# An antibody Fv against a Gluconacetobacter DUF2171 protein

## The starting design and how it sits

We begin with an antibody Fv that sits across the loops and strands of its target, a DUF2171 domain-containing protein from Gluconacetobacter. Every structure here is generated by a model, and every effect on binding is computed rather than measured.

Here is the target: MIALSDIHAGMSVVGADGHPVGKVRSVEGATRLLLEDTPTDGDTHYLPTSHIVKITDQVHLDCPAATACTLFDQDLPAGENTT

And here is our starting design: VH: EVQLVQSGAEVKKPGASVKVSCKASGYSFIRSSWHWVRQAPGQGLEWIGYIFPKYSHTTYRRKFQGRVTMTADTSTSTVYMELSSLRSEDTAVYYCARTNLLYEDAFAFAYWGQGTLVTVSS VL: DVQVTQSPSSLSASVGDRVTITCRSSQSHKWWEDLNWLSWYLHKPGKAPQLLIYEASNRASGVPDRFSGSGSGTDFTLTISSLQPEDFATYYCQQSSMYSWTFGQGTKVEIK

The two are predicted to dock like this:
């Protein structure tokens, strides 16, 4: 059971391979993280919380970091700004 | 206790290919990374690459890029490593190893196969 | 590729000795440098490697208390507090982040 209340700004997010995905800026509702310092472009991106598999000192995802980066901004409603 | 069972020893000529299998049991086959590591005679451990079956993701050490292919068959819980254009320096014991994403040792190899000797000789 | 260097390459020791092995990685200075995805393995001829330590300092299941790991960033240490007869083996550190899963060159621990 993932407790989203255990996620705090500044925590590192890592893929299943331990590679970095970004740092948490905020948790938005129950459905997505806003990440910053992402390895793709250094900018902010949204990541679905459904891919979180555990929370330790870091937020751990269920996929390799490269795969996680392909999931950025995917589940946003039509017409939302995705930066 | 052996939970990863590899295929048997192989003898190959230079220029040939070899395909080594690793059959796993238990949960988390699709949610694990499956690594291949080799040891040539008198040498240390050398990481080759991994496959993450759920996303069909592979990553290969640059030294092996273009010569190695890793695949998975989820119906049999089996991963494969094929190494082509074999040379005498590819003679080694090849190990499969896995991580388990759901455990604290997610980035370490807690589970290893028994090893497969591949001999490349003229 | 990340370079991982162990020291020493080999050592001779007696049962009961305290043994220290070091591992240094050549990593860039990024925000993830404080992640400790370093592990230690014991390897004997004819057997598969055995995980001893994960995440720099955590003992794997079934590993005796005499094994301890420490360090962070680029410098890590494996300590065997009182060497036993079964501990004569080759030890490897492994970095498991930063786009590679690199092993150190190994440290052979031999009986004096």
């Amino acid at each position: 059971m993932i407790a989203l209340s255990d996620i705090h700004a500044g925590m590192s997010v890592v893929g299943a391979d331990g590679h970095p995905v970004g740092k948490v800026r905020s948790v938005e509702g129950a459905t997505r993280l806003l990440l910053e310092d992402t390895p793709t472009d250094g900018d902010t991106h949204y990541l679905p919380t459904s891919h979180i598999v555990k929370i330790t000192d870091q937020v751990h995802l269920d996929c390799p970091a490269a795969t996680a980066c392909t999931l950025f901004d995917q589940d946003l409603p039509a017409g939302e700004n995705t930066t | 206790e052996v939970q990863l069972v590899q295929s048997g020893a192989e003898v190959k000529k230079p220029g040939a290919s070899v395909k080594v299998s690793c059959k796993a049991s238990g949960y988390s086959f699709i949610r694990s990374s499956w690594h291949w590591v080799r040891q040539a005679p008198g040498q240390g451990l050398e990481w080759i690459g991994y496959i993450f079956p759920k996303y069909s993701h592979t990553t290969y050490r640059r030294k092996f890029q273009g010569r190695v292919t890793m695949t998975a068959d989820t119906s049999t819980s089996t991963v494969y490593m094929e190494l082509s254009s074999l040379r005498s320096e590819d003679t080694a014991v090849y190990y499969c190893a896995r991580t388990n994403l759901l455990y604290e040792d997610a980035f370490a190899f807690a589970y290893w196969g028994q090893g497969t000797l591949v001999t490349v000789s003229s | 590729d990340v370079q991982v260097t162990q020291s020493p390459s080999s050592l001779s020791a007696s049962v009961g000795d305290r043994v220290t092995i070091t591992c240094r990685s050549s990593q860039s200075h990024k925000w993830w440098e404080d992640l400790n995805w370093l592990s230690w393995y014991l390897h004997k001829p004819g057997k598969a490697p055995q995980l001893l330590i994960y995440e720099a300092s955590n003992r794997a299941s079934g590993v005796p208390d005499r094994f301890s790991g420490s360090g962070s960033g680029t410098d890590f240490t494996l300590t065997i507090s009182s060497l036993q007869p079964e501990d004569f083996a080759t030890y490897y550190c492994q970095q498991s982040s930063m786009y590679s899963w690199t092993f150190g060159q190994g440290t052979k621990v031999e009986i004096k």

I mark binder residues HC for heavy chain and LC for light chain; unmarked residues belong to the target. Numbering runs sequentially along each chain, not by an antibody scheme.

Both chains meet the target loop from G15 to P20. HC F107 lies against it, HC Y50 hydrogen-bonds to D17, and LC W37 to the backbone of G18. To one side, CDR-H2 covers D62 through T67; to the other, CDR-L1 reaches K23. We compare each design with the best so far, which I call the baseline.

## The heavy-chain loops and their light-chain neighbours

We start in CDR-H3, where the model says HC L101V strengthens the interface. Leucine rests on A16 and D62. Valine keeps A16, trades D62 for V53 and H60, and adds a backbone hydrogen bond to K54. The shorter, branched side chain seems to fit these strands better, even though a few contacts elsewhere go, including the salt bridge from HC K54 to D62. This becomes our baseline.

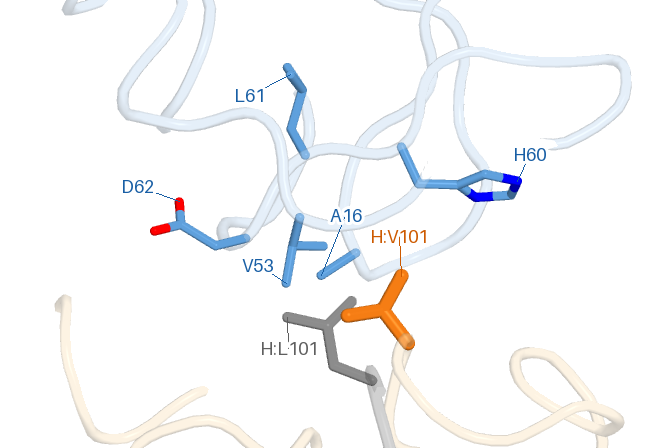
HC L101V beside A16, V53, H60 and D62, with the old side chain gray, the new one orange and target residues blue. Dashes in these pictures mark polar contacts in a single prediction; the discussion ignores those that don't recur across predictions.

I flag the CDR-H2 pair HC F52L and HC H57F as probably far looser than the baseline, by prediction. In the baseline, HC F52 touches A16, C63 and P64, and HC H57 also leans on P64. The variant cannot be placed reliably. Rings pack well on proline, so losing the one at HC 52 may matter, but we cannot separate the mutations. We keep neither.

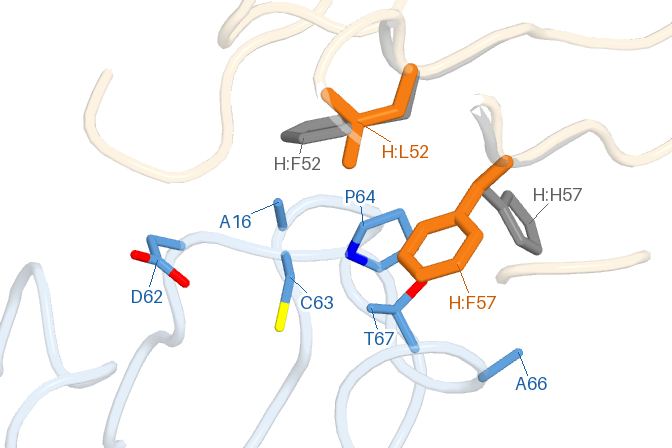
HC F52L and HC H57F laid onto the earlier pose, near A16, C63 and P64.

In terms of predicted binding, combining HC Y103E, HC F107Y and LC W37Y is an improvement. HC 103 bonds to K54 through its backbone with either side chain. HC Y107 keeps phenylalanine's contacts with D17, G18 and H60, adds V14 and A16, and hydrogen-bonds to H60 and the G15 backbone. LC Y37 exchanges tryptophan's packing and G18 bond for a hydrogen bond to Q58. The new hydroxyl at HC 107 is a plausible contributor, though it is not tested alone. All three go forward.

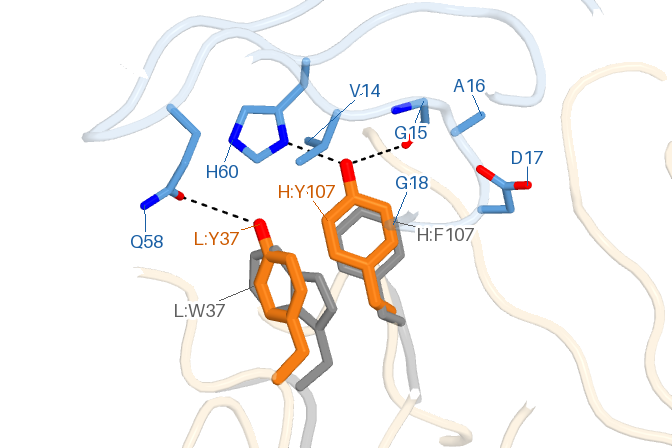
HC F107Y and LC W37Y with V14 through G18, Q58 and H60.

Binding by the design with HC Y107M and LC L35M is expected to trail the baseline badly. Methionine has neither the ring nor the hydroxyl that HC Y107 uses, and LC L35 had been resting on V14 and Q58. With no trustworthy pose, we cannot apportion the loss. The baseline stays.

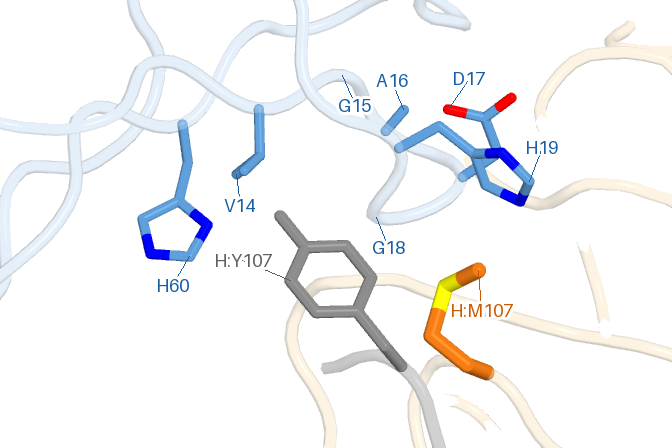
HC Y107M beside V14 through H19 and H60.

## The flanks and the central loop

With LC W31Y installed, the Fv is predicted to be a superior binder. In the baseline, this CDR-L1 tryptophan touches only P20. Tyrosine lies against K23 and D37, hydrogen-bonds to D37, and makes a backbone bond to K23. Next door, LC W32 gains S12, G22 and K23, so the smaller, polar ring may let the whole loop settle. We keep it.

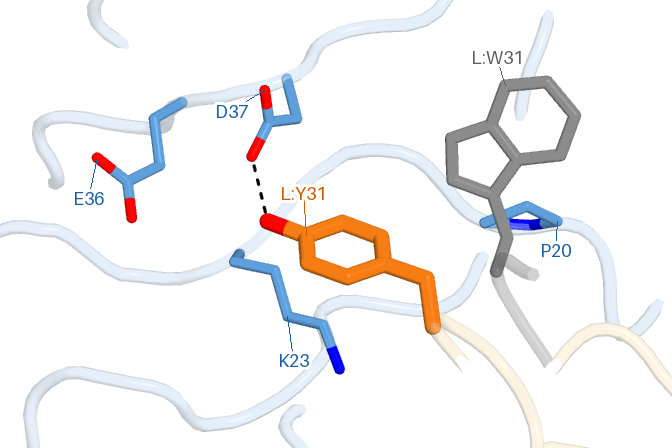
LC W31Y among P20, K23, E36 and D37.

On the opposite flank, the model says HC R31S with HC Y55W strengthens the interface. HC 31 has no lasting target contact before or after. HC Y55 covers C63 and T67, while tryptophan also spreads over H51, D62 and P64 and hydrogen-bonds to the D62 backbone. The broad indole appears to suit this surface, although the serine could contribute indirectly. Both join the baseline.

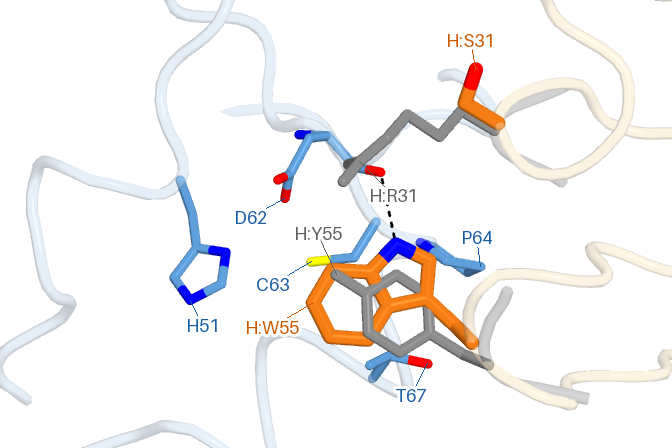
HC Y55W and HC R31S, with H51, D62, C63, P64 and T67.

Back at the centre, I flag HC Y107A as predicted to be far looser. Alanine is too small to replace tyrosine's packing along the loop, and its side chain cannot hydrogen-bond to G15 or H60. No dependable pose emerges. Because this mutation comes alone, we can assign the loss to this position. Tyrosine stays.

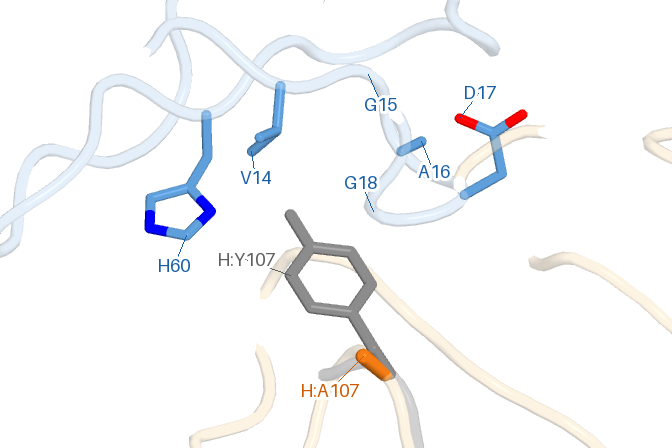
HC Y107A laid onto the earlier pose, beside V14 through G18 and H60.

In terms of computed binding, LC Y31R with LC S100K is neither a gain nor a loss. Arginine preserves the contacts with K23 and replaces tyrosine's grip on D37 with salt bridges to E36 and D37. LC 100 only grazes H19 either way. Exposed salt bridges compete with water, which may explain the even trade. We leave the baseline alone.

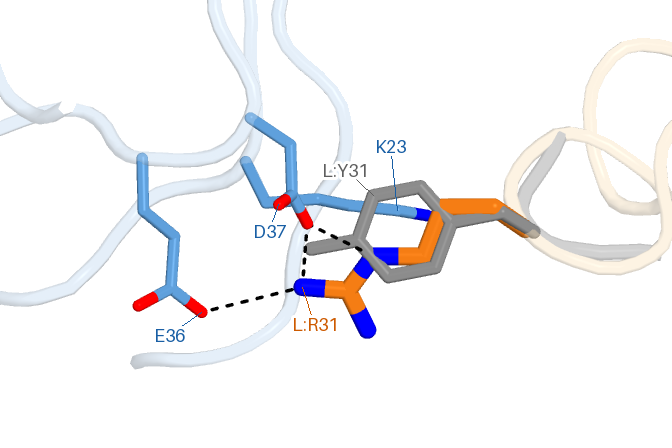
LC Y31R facing K23, E36 and D37.

Binding by the design with HC V101E, LC Y31G and LC W101Y is predicted to fall far behind, and its pose is uncertain. Glutamate puts a charge where valine meets A16, V53 and H60. Glycine removes the ring lying on K23 and D37, and LC W101Y shrinks the ring against D17. Any of these could hurt, and none goes forward.

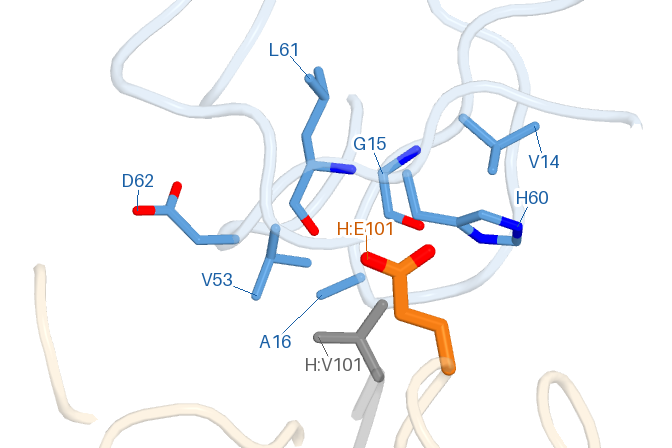
HC V101E near A16, V53, H60 and D62.

With LC Y37W installed, restoring the starting residue, we expect a superior binder. Tyrosine here touches G18 and hydrogen-bonds to Q58. Tryptophan spans G18, Q58 and H60 and bonds to the G18 backbone, apparently bridging loop and strand better, although HC Y50 stops packing against D17. So the earlier triple mutation may have succeeded despite its LC W37Y. This is our new baseline.

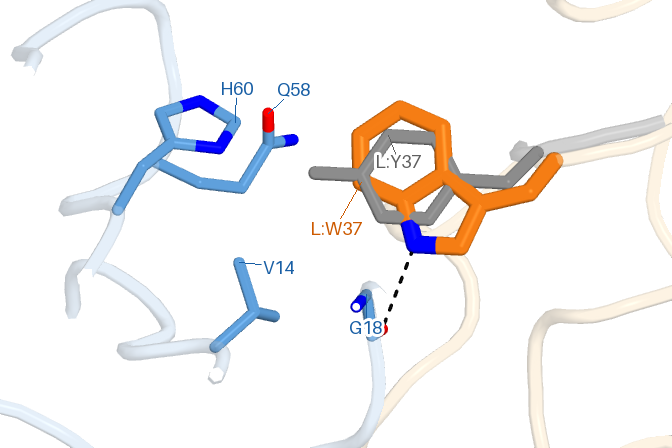
LC Y37W with V14, G18, Q58 and H60.

The model says that HC H57Y, HC Y107K and LC D34G together greatly weaken the interface. The variant has no reliable placement, so consider what it changes. HC H57 rests on P64, HC Y107 holds the central loop, and LC D34 hydrogen-bonds to S12 and Q58 while pairing its charge with K23. Lysine lacks the ring and glycine the carboxylate, so there are several possible causes. We keep the baseline.

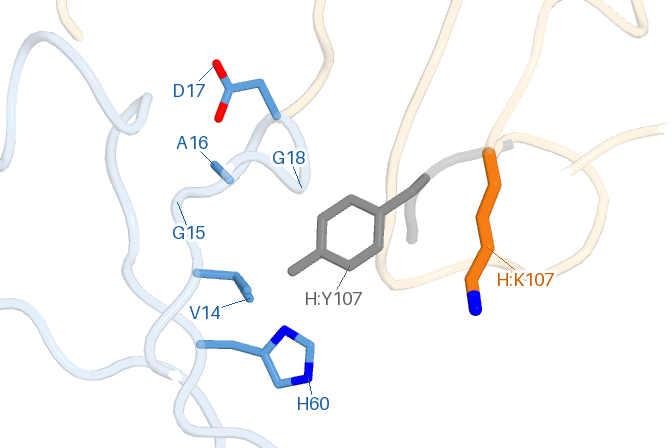
HC Y107K beside V14 through G18 and H60.

## Around D17, H19 and H60

I flag HC Y50R with LC S100L as probably much looser, according to the model. Arginine turns the hydrogen bond to D17 into a salt bridge, while LC 100 still just brushes H19. Elsewhere, contacts with D17 and H19 appear, but HC V101 loses H60, LC Y31 its bond to D37, and LC W32 its contact with S12. Perhaps the binder shifts to accommodate the pair at a cost the salt bridge cannot repay. Neither is kept.

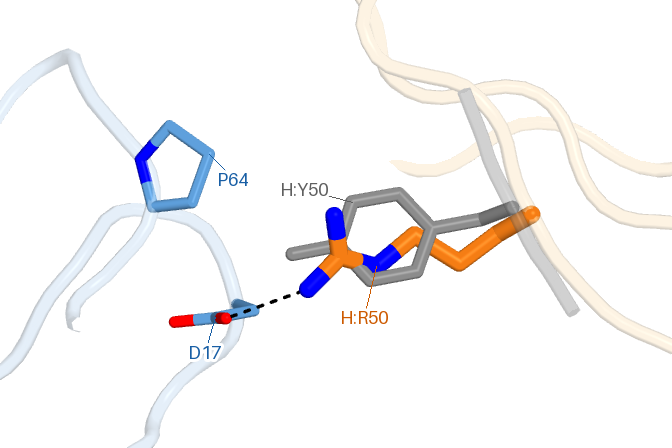
HC Y50R with D17 and P64.

In terms of predicted binding, HC Y50L alone is a step backward. Leucine cannot hydrogen-bond to D17 and finds no stable partner. LC Y99 also loses its bond to the P20 backbone, and LC W101 its contact with H19. This site seems to suit a ring with a neutral donor at its tip, and we retain tyrosine.

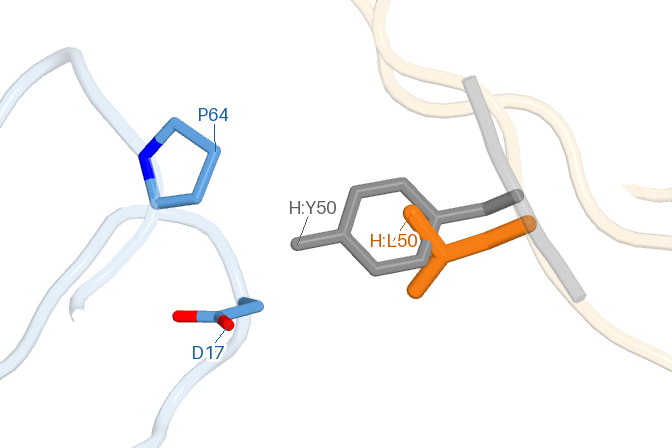
HC Y50L with D17 and P64.

Modelled binding by the LC S97D design trails the baseline. This CDR-L3 serine skims G18, H19 and P20. Aspartate gains a backbone hydrogen bond to H19, and HC Y107 picks up V14, but LC Y31 lets go of K23 and HC W55 stops packing against D62. The local contacts do not explain the loss; the distant ones might. Serine stays.

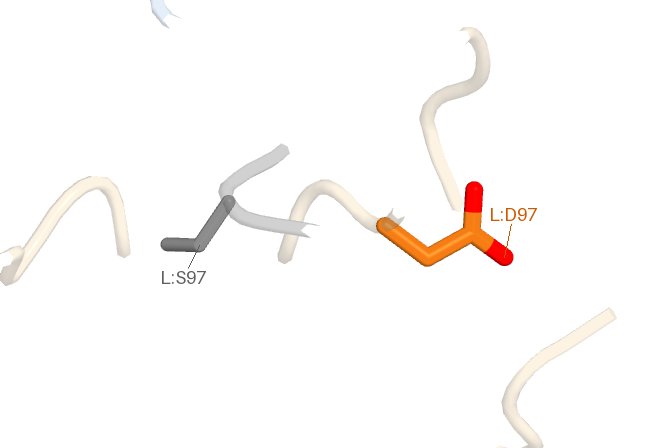
LC S97D, with the old binder laid onto the new pose and no target residue close enough to draw.

With HC Y107K and LC S97F installed, the Fv is predicted to be a far inferior binder. Lysine holds none of tyrosine's contacts with the loop or H60, and LC F97 hardly reaches H19. HC V101 also loses V53, K54 and H60, which new contacts with D17, K54 and D62 apparently cannot offset. This fits a need for the ring at HC 107, though LC S97F may share the blame. We take neither.

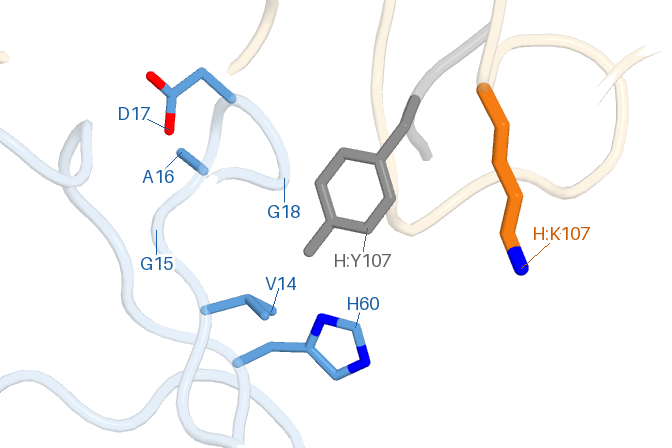
HC Y107K near V14 through G18 and H60.

Returning to the starting residue with HC V101L, the model says, sharply weakens the interface. Leucine keeps A16, V53 and the backbone bond to K54, but touches D62 in place of H60. The salt bridge from HC K54 to D62 returns and HC Y107 gains V14, while HC L102 loses V53 and LC W37 loses H60. The extra length may nudge these neighbours off the strands, consistent with our first comparison. Valine stays.

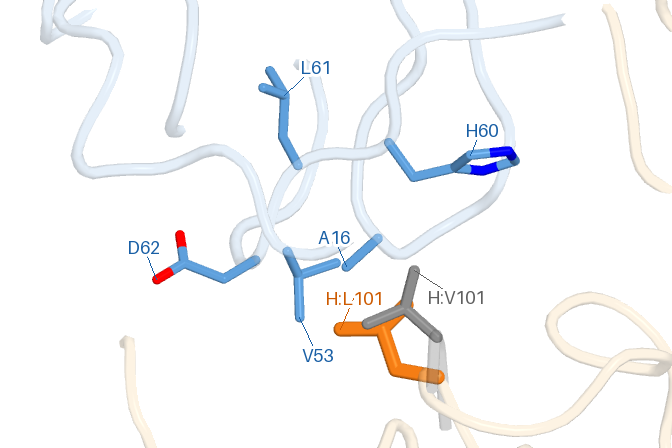
HC V101L beside A16, V53, H60 and D62.

## What this target wants

The best design in the series is the baseline reached with LC Y37W. It differs from the start by HC R31S, HC Y55W, HC L101V, HC Y103E, HC F107Y and LC W31Y. It is predicted to bind far better than the start, with a confidently modelled interface.

Here is its sequence: VH: EVQLVQSGAEVKKPGASVKVSCKASGYSFISSSWHWVRQAPGQGLEWIGYIFPKWSHTTYRRKFQGRVTMTADTSTSTVYMELSSLRSEDTAVYYCARTNVLEEDAYAFAYWGQGTLVTVSS VL: DVQVTQSPSSLSASVGDRVTITCRSSQSHKYWEDLNWLSWYLHKPGKAPQLLIYEASNRASGVPDRFSGSGSGTDFTLTISSLQPEDFATYYCQQSSMYSWTFGQGTKVEIK

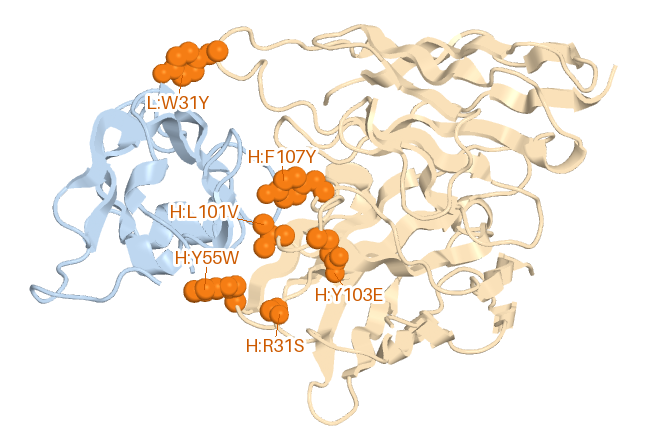
The whole final complex, with the target pale blue, the binder pale orange and side chains that differ from the start as orange spheres.

At the centre, the predictions favor aromatic side chains that also hydrogen-bond: tyrosine at HC 107 for G15 and H60, tyrosine at HC 50 for D17, and tryptophan at LC 37 for G18. Beside them, they favor a compact valine at HC 101.

On the flanks, the preferred design lays HC W55, HC F52 and HC H57 around P64, and meets K23 and D37 with LC Y31, where arginine also appears acceptable. LC D34 supplies a charged partner for K23.

The predictions argue against removing the ring at HC 107, lengthening HC 101, replacing the tyrosine at HC 50, or putting aspartate at LC 97. And they give us no reason to chase a salt bridge when it costs contacts across the rest of the interface.